Biochemist: The target is a COG4315 family predicted lipoprotein from Actinomycetes: MKVSQTAVGQVLADQTGRTLYAFTKDKDKPAACDADCVAVWPVMAGKAAAGDGVTASLLGEAKESDSLTQVTYKGWPLYYYVGDSVPGDVNGTGIDTAWFPLSPDGSLLKTQP

The starting antibody Fv, numbered sequentially along each chain, is: VH: EVKLVESGGDLVKPGGSLKLSCAASGFTFSDYDMSWVRQTPDKRLEWVATILDDGSETYYPDSVKGRFTISRDNAKNTLYLQIDSLKSEDTAIYFCARRKLIFGLDYWGQGTSVTVSS VL: DIVMTQSPATLSVTPGDRVSLSCRASQTIEGHLHWYQQKSHESPRLLIKFSSMLASGIPSRFSGSGSGSDFTLSINSVEPEDVGVYYCQNDFNMLFTFGGGTKLEIK

The predicted pose of the binder on its target:
Amino acid sequence: MKVSQTAVGQVLADQTGRTLYAFTKDKDKPAACDADCVAVWPVMAGKAAAGDGVTASLLGEAKESDSLTQVTYKGWPLYYYVGDSVPGDVNGTGIDTAWFPLSPDGSLLKTQP
Amino acid sequence: EVKLVESGGDLVKPGGSLKLSCAASGFTFSDYDMSWVRQTPDKRLEWVATILDDGSETYYPDSVKGRFTISRDNAKNTLYLQIDSLKSEDTAIYFCARRKLIFGLDYWGQGTSVTVSS
Amino acid sequence: DIVMTQSPATLSVTPGDRVSLSCRASQTIEGHLHWYQQKSHESPRLLIKFSSMLASGIPSRFSGSGSGSDFTLSINSVEPEDVGVYYCQNDFNMLFTFGGGTKLEIK
């Protein structure tokens, strides 16, 4: 996991520069993103190491099933967005007023690009 | 067994008002955004309002903004549409529909008919 | 507003034909496009969600494709019960505009 510079500011990304998102409804109920939702917002599976600018103490894991573990940051489960094509894309920002990138401090970035 | 039942459609004069209702059952109503969609006599579909699951935000097209008010009562599992300053172009069948976020309107009611004529 | 344009307006086919219905958005909507079927005297029914995902209970002869601004609904072998009107719907940025519909008829 690393920090990328984007049109909405500094965001969390995977090691290829692919932006990571939080789903605000995840705080309200478990498994708010079902199989349809995951097809559009794939989970960041497995474990992540903190790169420069990432706070390692905020990294965690959520077990979604017997065979699936999702990376979390400041308690937020992390997702990709299928509408992002190249590193640094933030096209998922503000979708349904529920999907946002995370800043390195774990806050949600609600600024439109 | 998802069920949506609209009511309150009537024949009204231009400038009048109506309140439509939609009774929901068979699902947890407070987990879903809800929409109203109307079908005009030429069979065109037009979205007219959406309300978030908790009622915190509402959305309208410019064609009805200021005249239409969507609301919900999650304790009664009921969706409402207040229609003011009715115009002849508001003549349509009004459908209540459940919105599953970016995955569309997955359940529709049977509709209630509104006719605006002098 | 995003304008959704469907073509053709009417499509007359023979049972067993493979058919394609076109929907074009006036600007990119990425994959935020749904398809509905409305049979005579019925409410619309969701067929395809998010451009290509089959809705619950919909037969596998229906499929959707496309992204950006050009979308296609396909029926690989039309059956008589498929008669009706097919609507596409934009669901991008809380804008929910519908296309004008394509009427599917059996010859």
């Amino acid at each position: 996991m690393k920090v990328s510079q984007t049109a909405v500011g500094q965001v969390l990304a995977d090691q290829t520069g692919r932006t990571l998102y939080a789903f605000t409804k995840d705080k309200d109920k478990p498994a708010a993103c079902d199989a349809d939702c995951v097809a559009v917002w794939p989970v960041m599976a497995g474990k992540a190491a903190a790169g420069d600018g990432v706070t390692a103490s905020l990294l965690g894991e959520a077990k979604e099933s017997d065979s699936l573990t999702q990376v979390t940051y400041k308690g937020w489960p992390l997702y990709y967005y299928v509408g992002d094509s190249v590193p640094g894309d933030v096209n998922g920002t503000g979708i349904d007023t529920a999907w946002f990138p995370l800043s390195p401090d774990g806050s949600l970035l609600k600024t439109q690009p | 067994e998802v069920k949506l039942v609209e009511s309150g459609g009537d024949l009204v004069k231009p400038g009048g008002s109506l309140k439509l209702s939609c009774a929901a059952s068979g699902f947890t109503f407070s987990d879903y955004d809800m929409s109203w969609v109307r079908q005009t006599p030429d069979k065109r579909l037009e979205w007219v309002a959406t309300i978030l699951d908790d009622g915190s935000e509402t959305y309208y097209p410019d064609s009805v903004k200021g005249r239409f008010t969507i609301s919900r009562d999650n304790a009664k599992n009921t969706l409402y549409l207040q229609i003011d300053s009715l115009k002849s172009e508001d003549t349509a069948i009004y459908f209540c529909a459940r919105r599953k976020l970016i995955f569309g309107l997955d359940y529709w009611g049977q509709g209630t008919s509104v006719t605006v004529s002098s | 507003d995003i304008v959704m344009t469907q073509s053709p307006a009417t499509l007359s086919v023979t049972p067993g034909d493979r058919v394609s219905l076109s929907c074009r958005a006036s600007q990119t909507i990425e994959g935020h496009l749904h398809w509905y079927q409305q049979k005579s005297h019925e409410s619309p029914r969701l067929l395809i969600k998010f451009s290509s995902m089959l809705a619950s209970g919909i037969p596998s002869r229906f499929s959707g494709s496309g992204s950006g601004s050009d979308f296609t609904l396909s029926i690989n072998s039309v059956e008589p019960e498929d008669v009706g009107v097919y609507y596409c719907q934009n669901d991008f940025n809380m804008l929910f505009t519908f296309g004008g519909g394509t009427k599917l008829e059996i010859k």

Structural biologist: All the complexes are computed models, and the binding outcomes are predicted from them rather than measured.

Biochemist: The first variant has glutamate in place of heavy Asp31, which forms a salt bridge with target Lys29, and aspartate in place of heavy Ile102, which touches target Val40 and makes a backbone hydrogen bond to Asp96. Is it worth synthesizing for tighter binding?

Structural biologist: Probably not; predicted binding looks unchanged, so the starting design stays. Glu31 keeps the salt bridge. Asp102 hydrogen-bonds to target Trp41 but sits near the negative Asp96, so gain and repulsion may cancel.

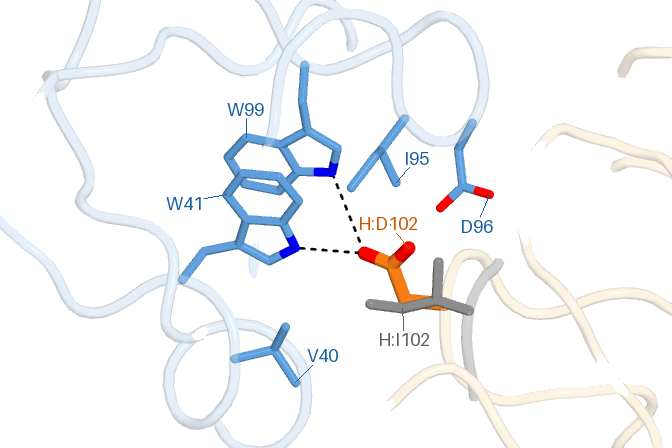
Aspartate (orange) in place of heavy Ile102 (gray), with target residues including Val40, Trp41 and Asp96 in blue. Each close-up shows one of several predicted models, with close polar atoms joined by dashes; the discussion ignores those that don't recur across predictions.

Biochemist: Heavy Leu101 rests against target Phe23 and Asp96. Does arginine in its place reduce affinity?

Structural biologist: No, modelled affinity seems steady, and leucine stays. Arginine still touches target Asp96, but leaves Phe23 and approaches the positive Lys25, which may offset any attraction to the aspartate.

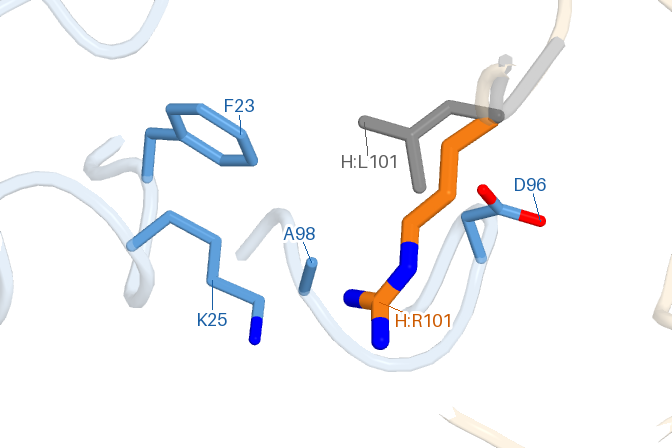
Arginine in place of heavy Leu101, with target Phe23, Lys25 and Asp96.

Biochemist: True or false: aspartate in place of light Met53, which lies against target Asp36, would cost some binding.

Structural biologist: True, the predicted loss is large. The variant cannot be placed reliably on the target, so its contacts are unknown, but repulsion between the two carboxylates is plausible.

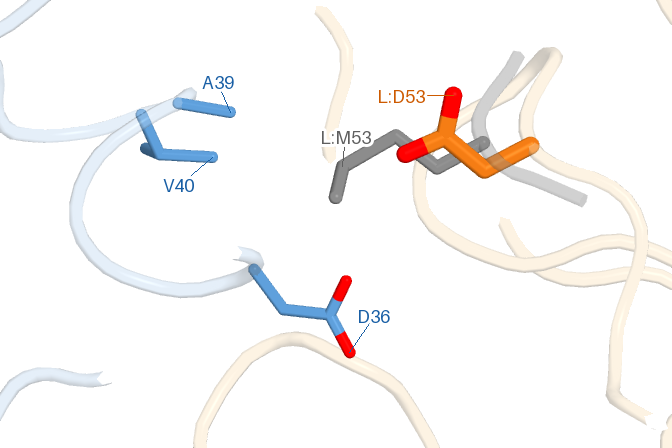
Aspartate in place of light Met53, with target Asp36, Ala39 and Val40.

Biochemist: Heavy Arg99 forms a salt bridge with target Asp96. Would tyrosine in its place disrupt binding?

Structural biologist: Yes, predicted binding is severely disrupted. No dependable arrangement emerges here either, though neutral tyrosine presumably cannot make up for the lost charge pair.

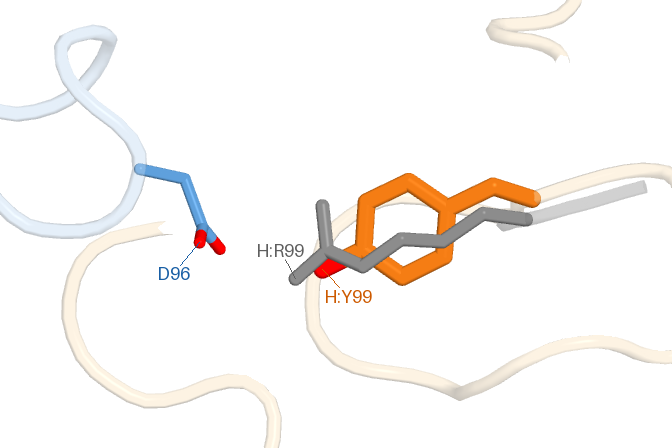
Tyrosine in place of heavy Arg99, with target Asp96.

Biochemist: Return to heavy Ile102, beside target Val40 and Asp96. What is the expected outcome of proline in its place?

Structural biologist: Likely much improved over the start, making this the best design so far. Proline settles against target Cys37. Heavy Asp33 gains a salt bridge to target Lys25, and heavy Asp31 and Asp53 press against target Lys29 and Lys25 respectively, while heavy Lys100 loses its bridge to target Asp36. Proline's ring restricts the backbone and may hold this CDR-H3 loop in a better-fitting shape.

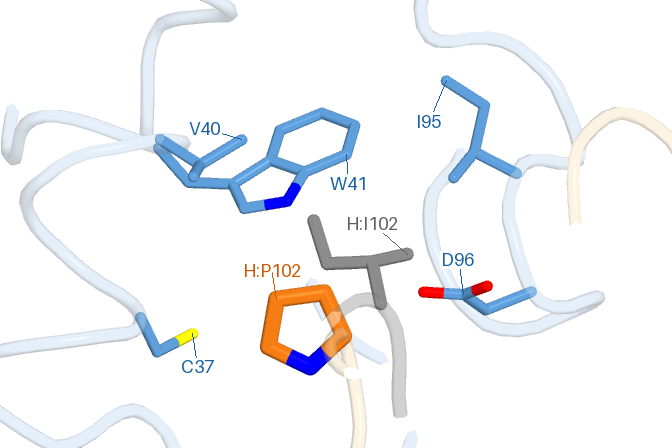
Proline in place of heavy Ile102, with target Cys37, Val40 and Asp96.

Biochemist: Building on that, what verdict would you give isoleucine in place of light Phe96, which has no consistent target contact?

Structural biologist: Unfavourable; computed binding goes down. Isoleucine makes no lasting contact either. Light His32 gains packing against target Tyr81, while heavy Asp53 loses packing against target Lys25. The effect seems indirect, perhaps through support for the loops.

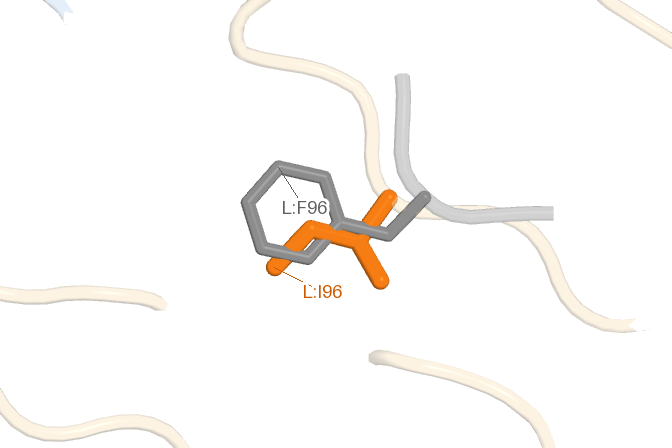
Isoleucine in place of light Phe96, with no target residue near enough to show.

Biochemist: Heavy Phe103 covers target Asp36, Cys37 and Val40. Is a variant with leucine in its place worth making?

Structural biologist: No, it is predicted to bind worse. Leucine reaches only Asp36, suggesting that this helical patch needs the broad ring.

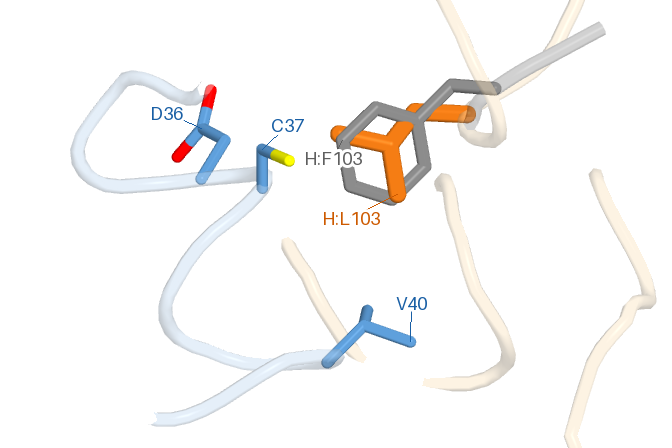
Leucine in place of heavy Phe103, with target Asp36, Cys37 and Val40.

Biochemist: Next come phenylalanine in place of heavy Asp33, which pairs with target Lys25, and asparagine in place of light Asp91, which sits near target Asp96. Do they reduce affinity?

Structural biologist: No, predicted affinity increases, and both are carried forward. Phe33 only grazes target Lys25, Asp96 and Thr97, and Asn91 has no persistent contact. Heavy Pro102 now reaches target Val40, although some packing against target Lys25 and Thr97 is lost elsewhere. Relieving repulsion near Asp96 may outweigh the lost salt bridge, but neither substitution can be credited alone.

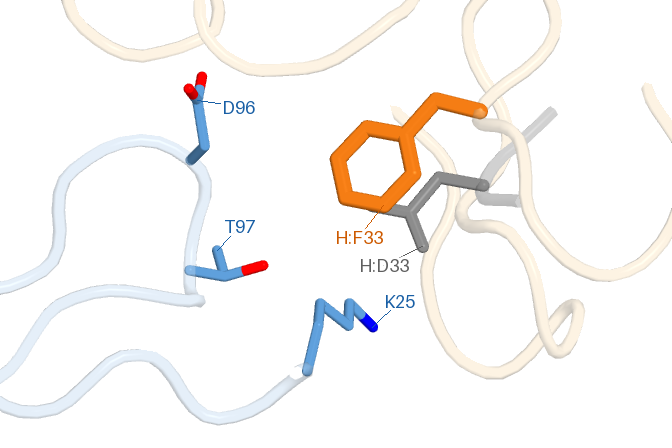
Phenylalanine in place of heavy Asp33, with target Lys25, Asp96 and Thr97.

Biochemist: Light Glu30, in CDR-L1, hydrogen-bonds to target Tyr81. True or false: phenylalanine in its place would cost binding.

Structural biologist: False; it gains binding in the model and becomes the best design so far. The ring lies against target Gly83 and Asn91, and light Phe92 now meets target Ile95. That added packing is probably worth more than the hydrogen bond.

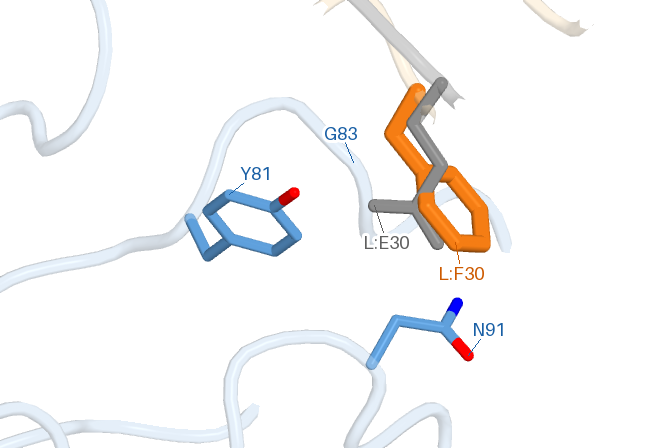
Phenylalanine in place of light Glu30, with target Tyr81, Gly83 and Asn91.

Biochemist: Take tyrosine in place of light Phe92, which touches target Ile95, plus isoleucine in place of light Phe96, still without a regular target partner. Would they disrupt binding?

Structural biologist: No, predicted binding looks undisturbed, though neither is kept. Tyr92 retains target Ile95 and hydrogen-bonds to the backbone of target Asn91. That might offset the cost isoleucine shows alone, but that cost comes from an earlier design.

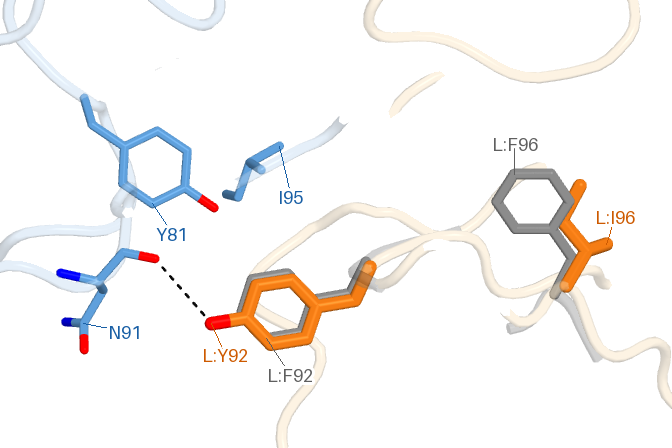
Tyrosine in place of light Phe92 and isoleucine in place of light Phe96, with target Tyr81, Asn91 and Ile95.

Biochemist: Heavy Phe29, in CDR-H1, makes no stable target contact. What do you expect from leucine in its place?

Structural biologist: Predicted binding is comparable to the best design so far, which stands. Leucine does not engage the target either, probably explaining the indifference.

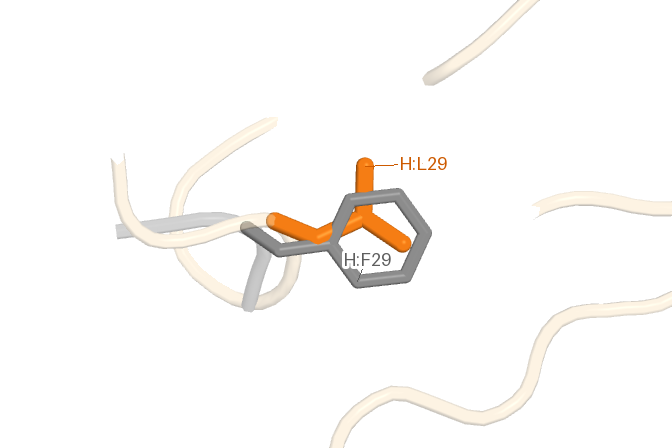
Leucine in place of heavy Phe29, with no target residue near enough to show.

Biochemist: Light His32 hydrogen-bonds to target Tyr81 and nestles against both it and Ile95. What is your verdict on tyrosine in its place?

Structural biologist: Unfavourable; computed binding drops sharply. Tyrosine keeps the packing but hydrogen-bonds to target Trp41 instead. Heavy Pro102 and light Phe30 even gain contacts, so the contacts alone explain little. The larger ring may fit poorly.

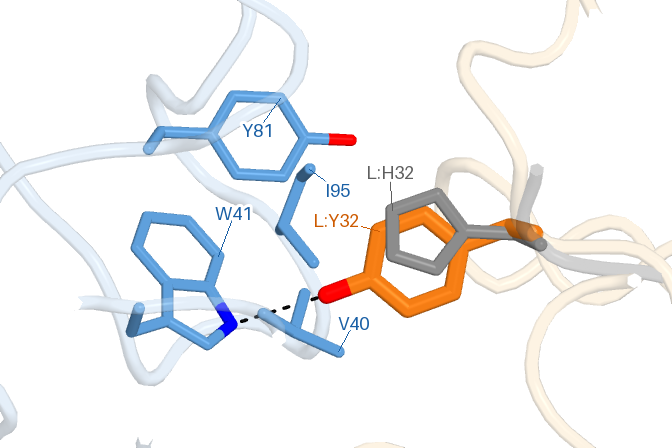
Tyrosine in place of light His32, with target Trp41, Tyr81 and Ile95.

Biochemist: Heavy Asp31 and Asp53 form salt bridges with target Lys29 and Lys25 respectively. Is asparagine in place of Asp31, with leucine in place of Asp53, worth synthesizing?

Structural biologist: No, it is expected to bind far worse. Asparagine merely brushes Lys29, while leucine leans on Lys25 without pairing its charge. Losing both bridges is the likely cause, though their shares cannot be separated.

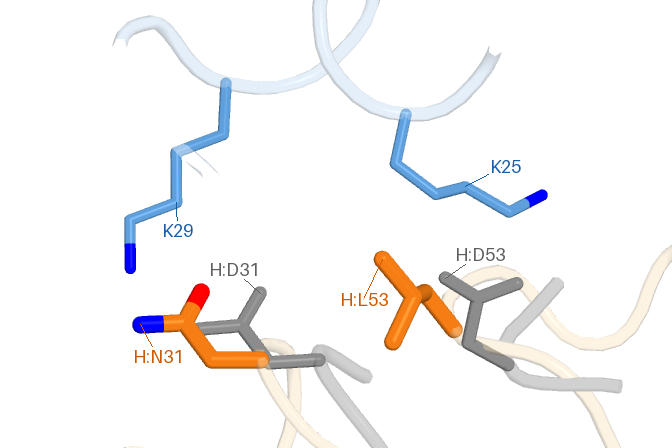
Asparagine in place of heavy Asp31 and leucine in place of heavy Asp53, with target Lys25 and Lys29.

Biochemist: True or false: phenylalanine in place of light His32, the partner of target Tyr81 and Ile95, would cost binding.

Structural biologist: True, much of the predicted binding is lost. Phenylalanine touches both residues but cannot make the hydrogen bond, and light Phe30 slips off target Gly83. Lost polarity and extra bulk could both matter.

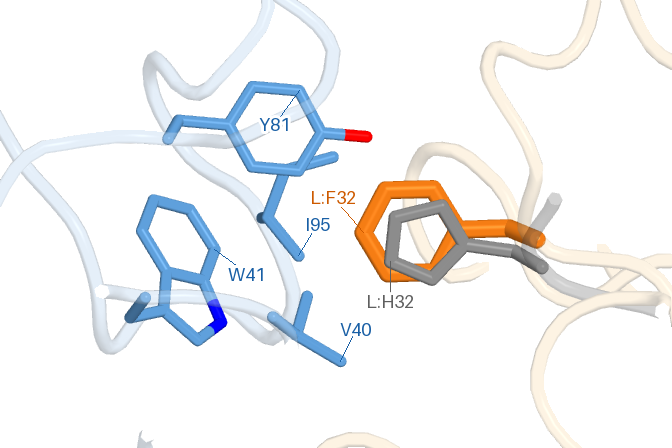
Phenylalanine in place of light His32, with target Tyr81 and Ile95.

Biochemist: Would tryptophan in place of that same light His32 disrupt binding?

Structural biologist: Yes, modelled binding falls steeply. Tryptophan keeps the hydrogen bond to target Tyr81 and touches Val40, Trp41, Tyr81 and Ile95. Heavy Leu101 gains target Lys25, but heavy Pro102 loses target Val40 and light Phe30 loses target Gly83. A missing hydrogen bond therefore cannot explain all three replacements. Each is larger than histidine, so size is the likelier common cause.

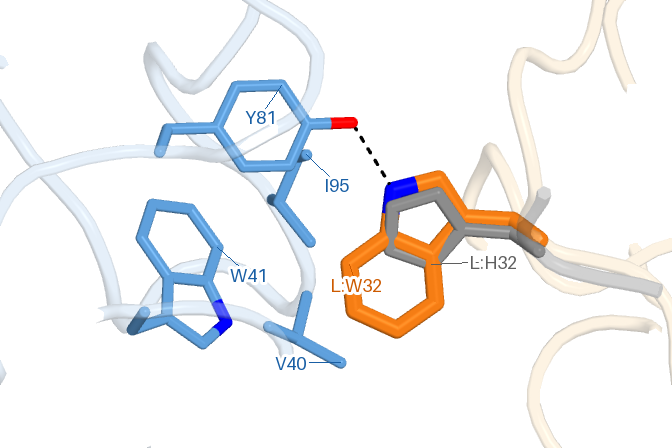
Tryptophan in place of light His32, with target Val40, Trp41, Tyr81 and Ile95.

Biochemist: Which design is best overall?

Structural biologist: The one carrying heavy Phe33 and Pro102 with light Phe30 and Asn91. It has a confidently modelled interface and is predicted to bind far better than the start: VH: EVKLVESGGDLVKPGGSLKLSCAASGFTFSDYFMSWVRQTPDKRLEWVATILDDGSETYYPDSVKGRFTISRDNAKNTLYLQIDSLKSEDTAIYFCARRKLPFGLDYWGQGTSVTVSS VL: DIVMTQSPATLSVTPGDRVSLSCRASQTIFGHLHWYQQKSHESPRLLIKFSSMLASGIPSRFSGSGSGSDFTLSINSVEPEDVGVYYCQNNFNMLFTFGGGTKLEIK

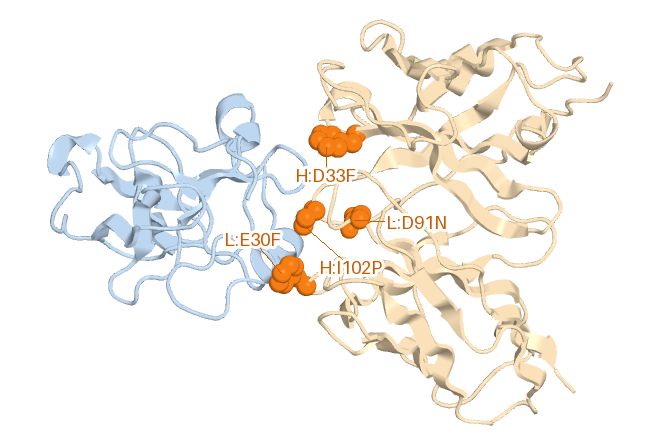
The final complex, with the target pale blue, the binder pale orange and side chains that differ from the start as orange spheres.

Biochemist: So what does this target want from a binder?

Structural biologist: The predictions favour complementary charges: acidic side chains at heavy 31 and 53 for target Lys29 and Lys25, and arginine at heavy 99 for target Asp96. Heavy Lys100 and light Lys49 also pair with target Asp34 and Asp36, though no variant tests them.

They also favour close packing, with rigid heavy Pro102 and aromatic heavy Phe103 over target Cys37 and Val40, light Phe30 against target Gly83 and Asn91, and compact light His32 beside target Tyr81 and Ile95. They argue against an acid at light 53, removing the charge at heavy 99 or at heavy 31 and 53 together, shrinking heavy Phe103, and putting a larger ring at light 32.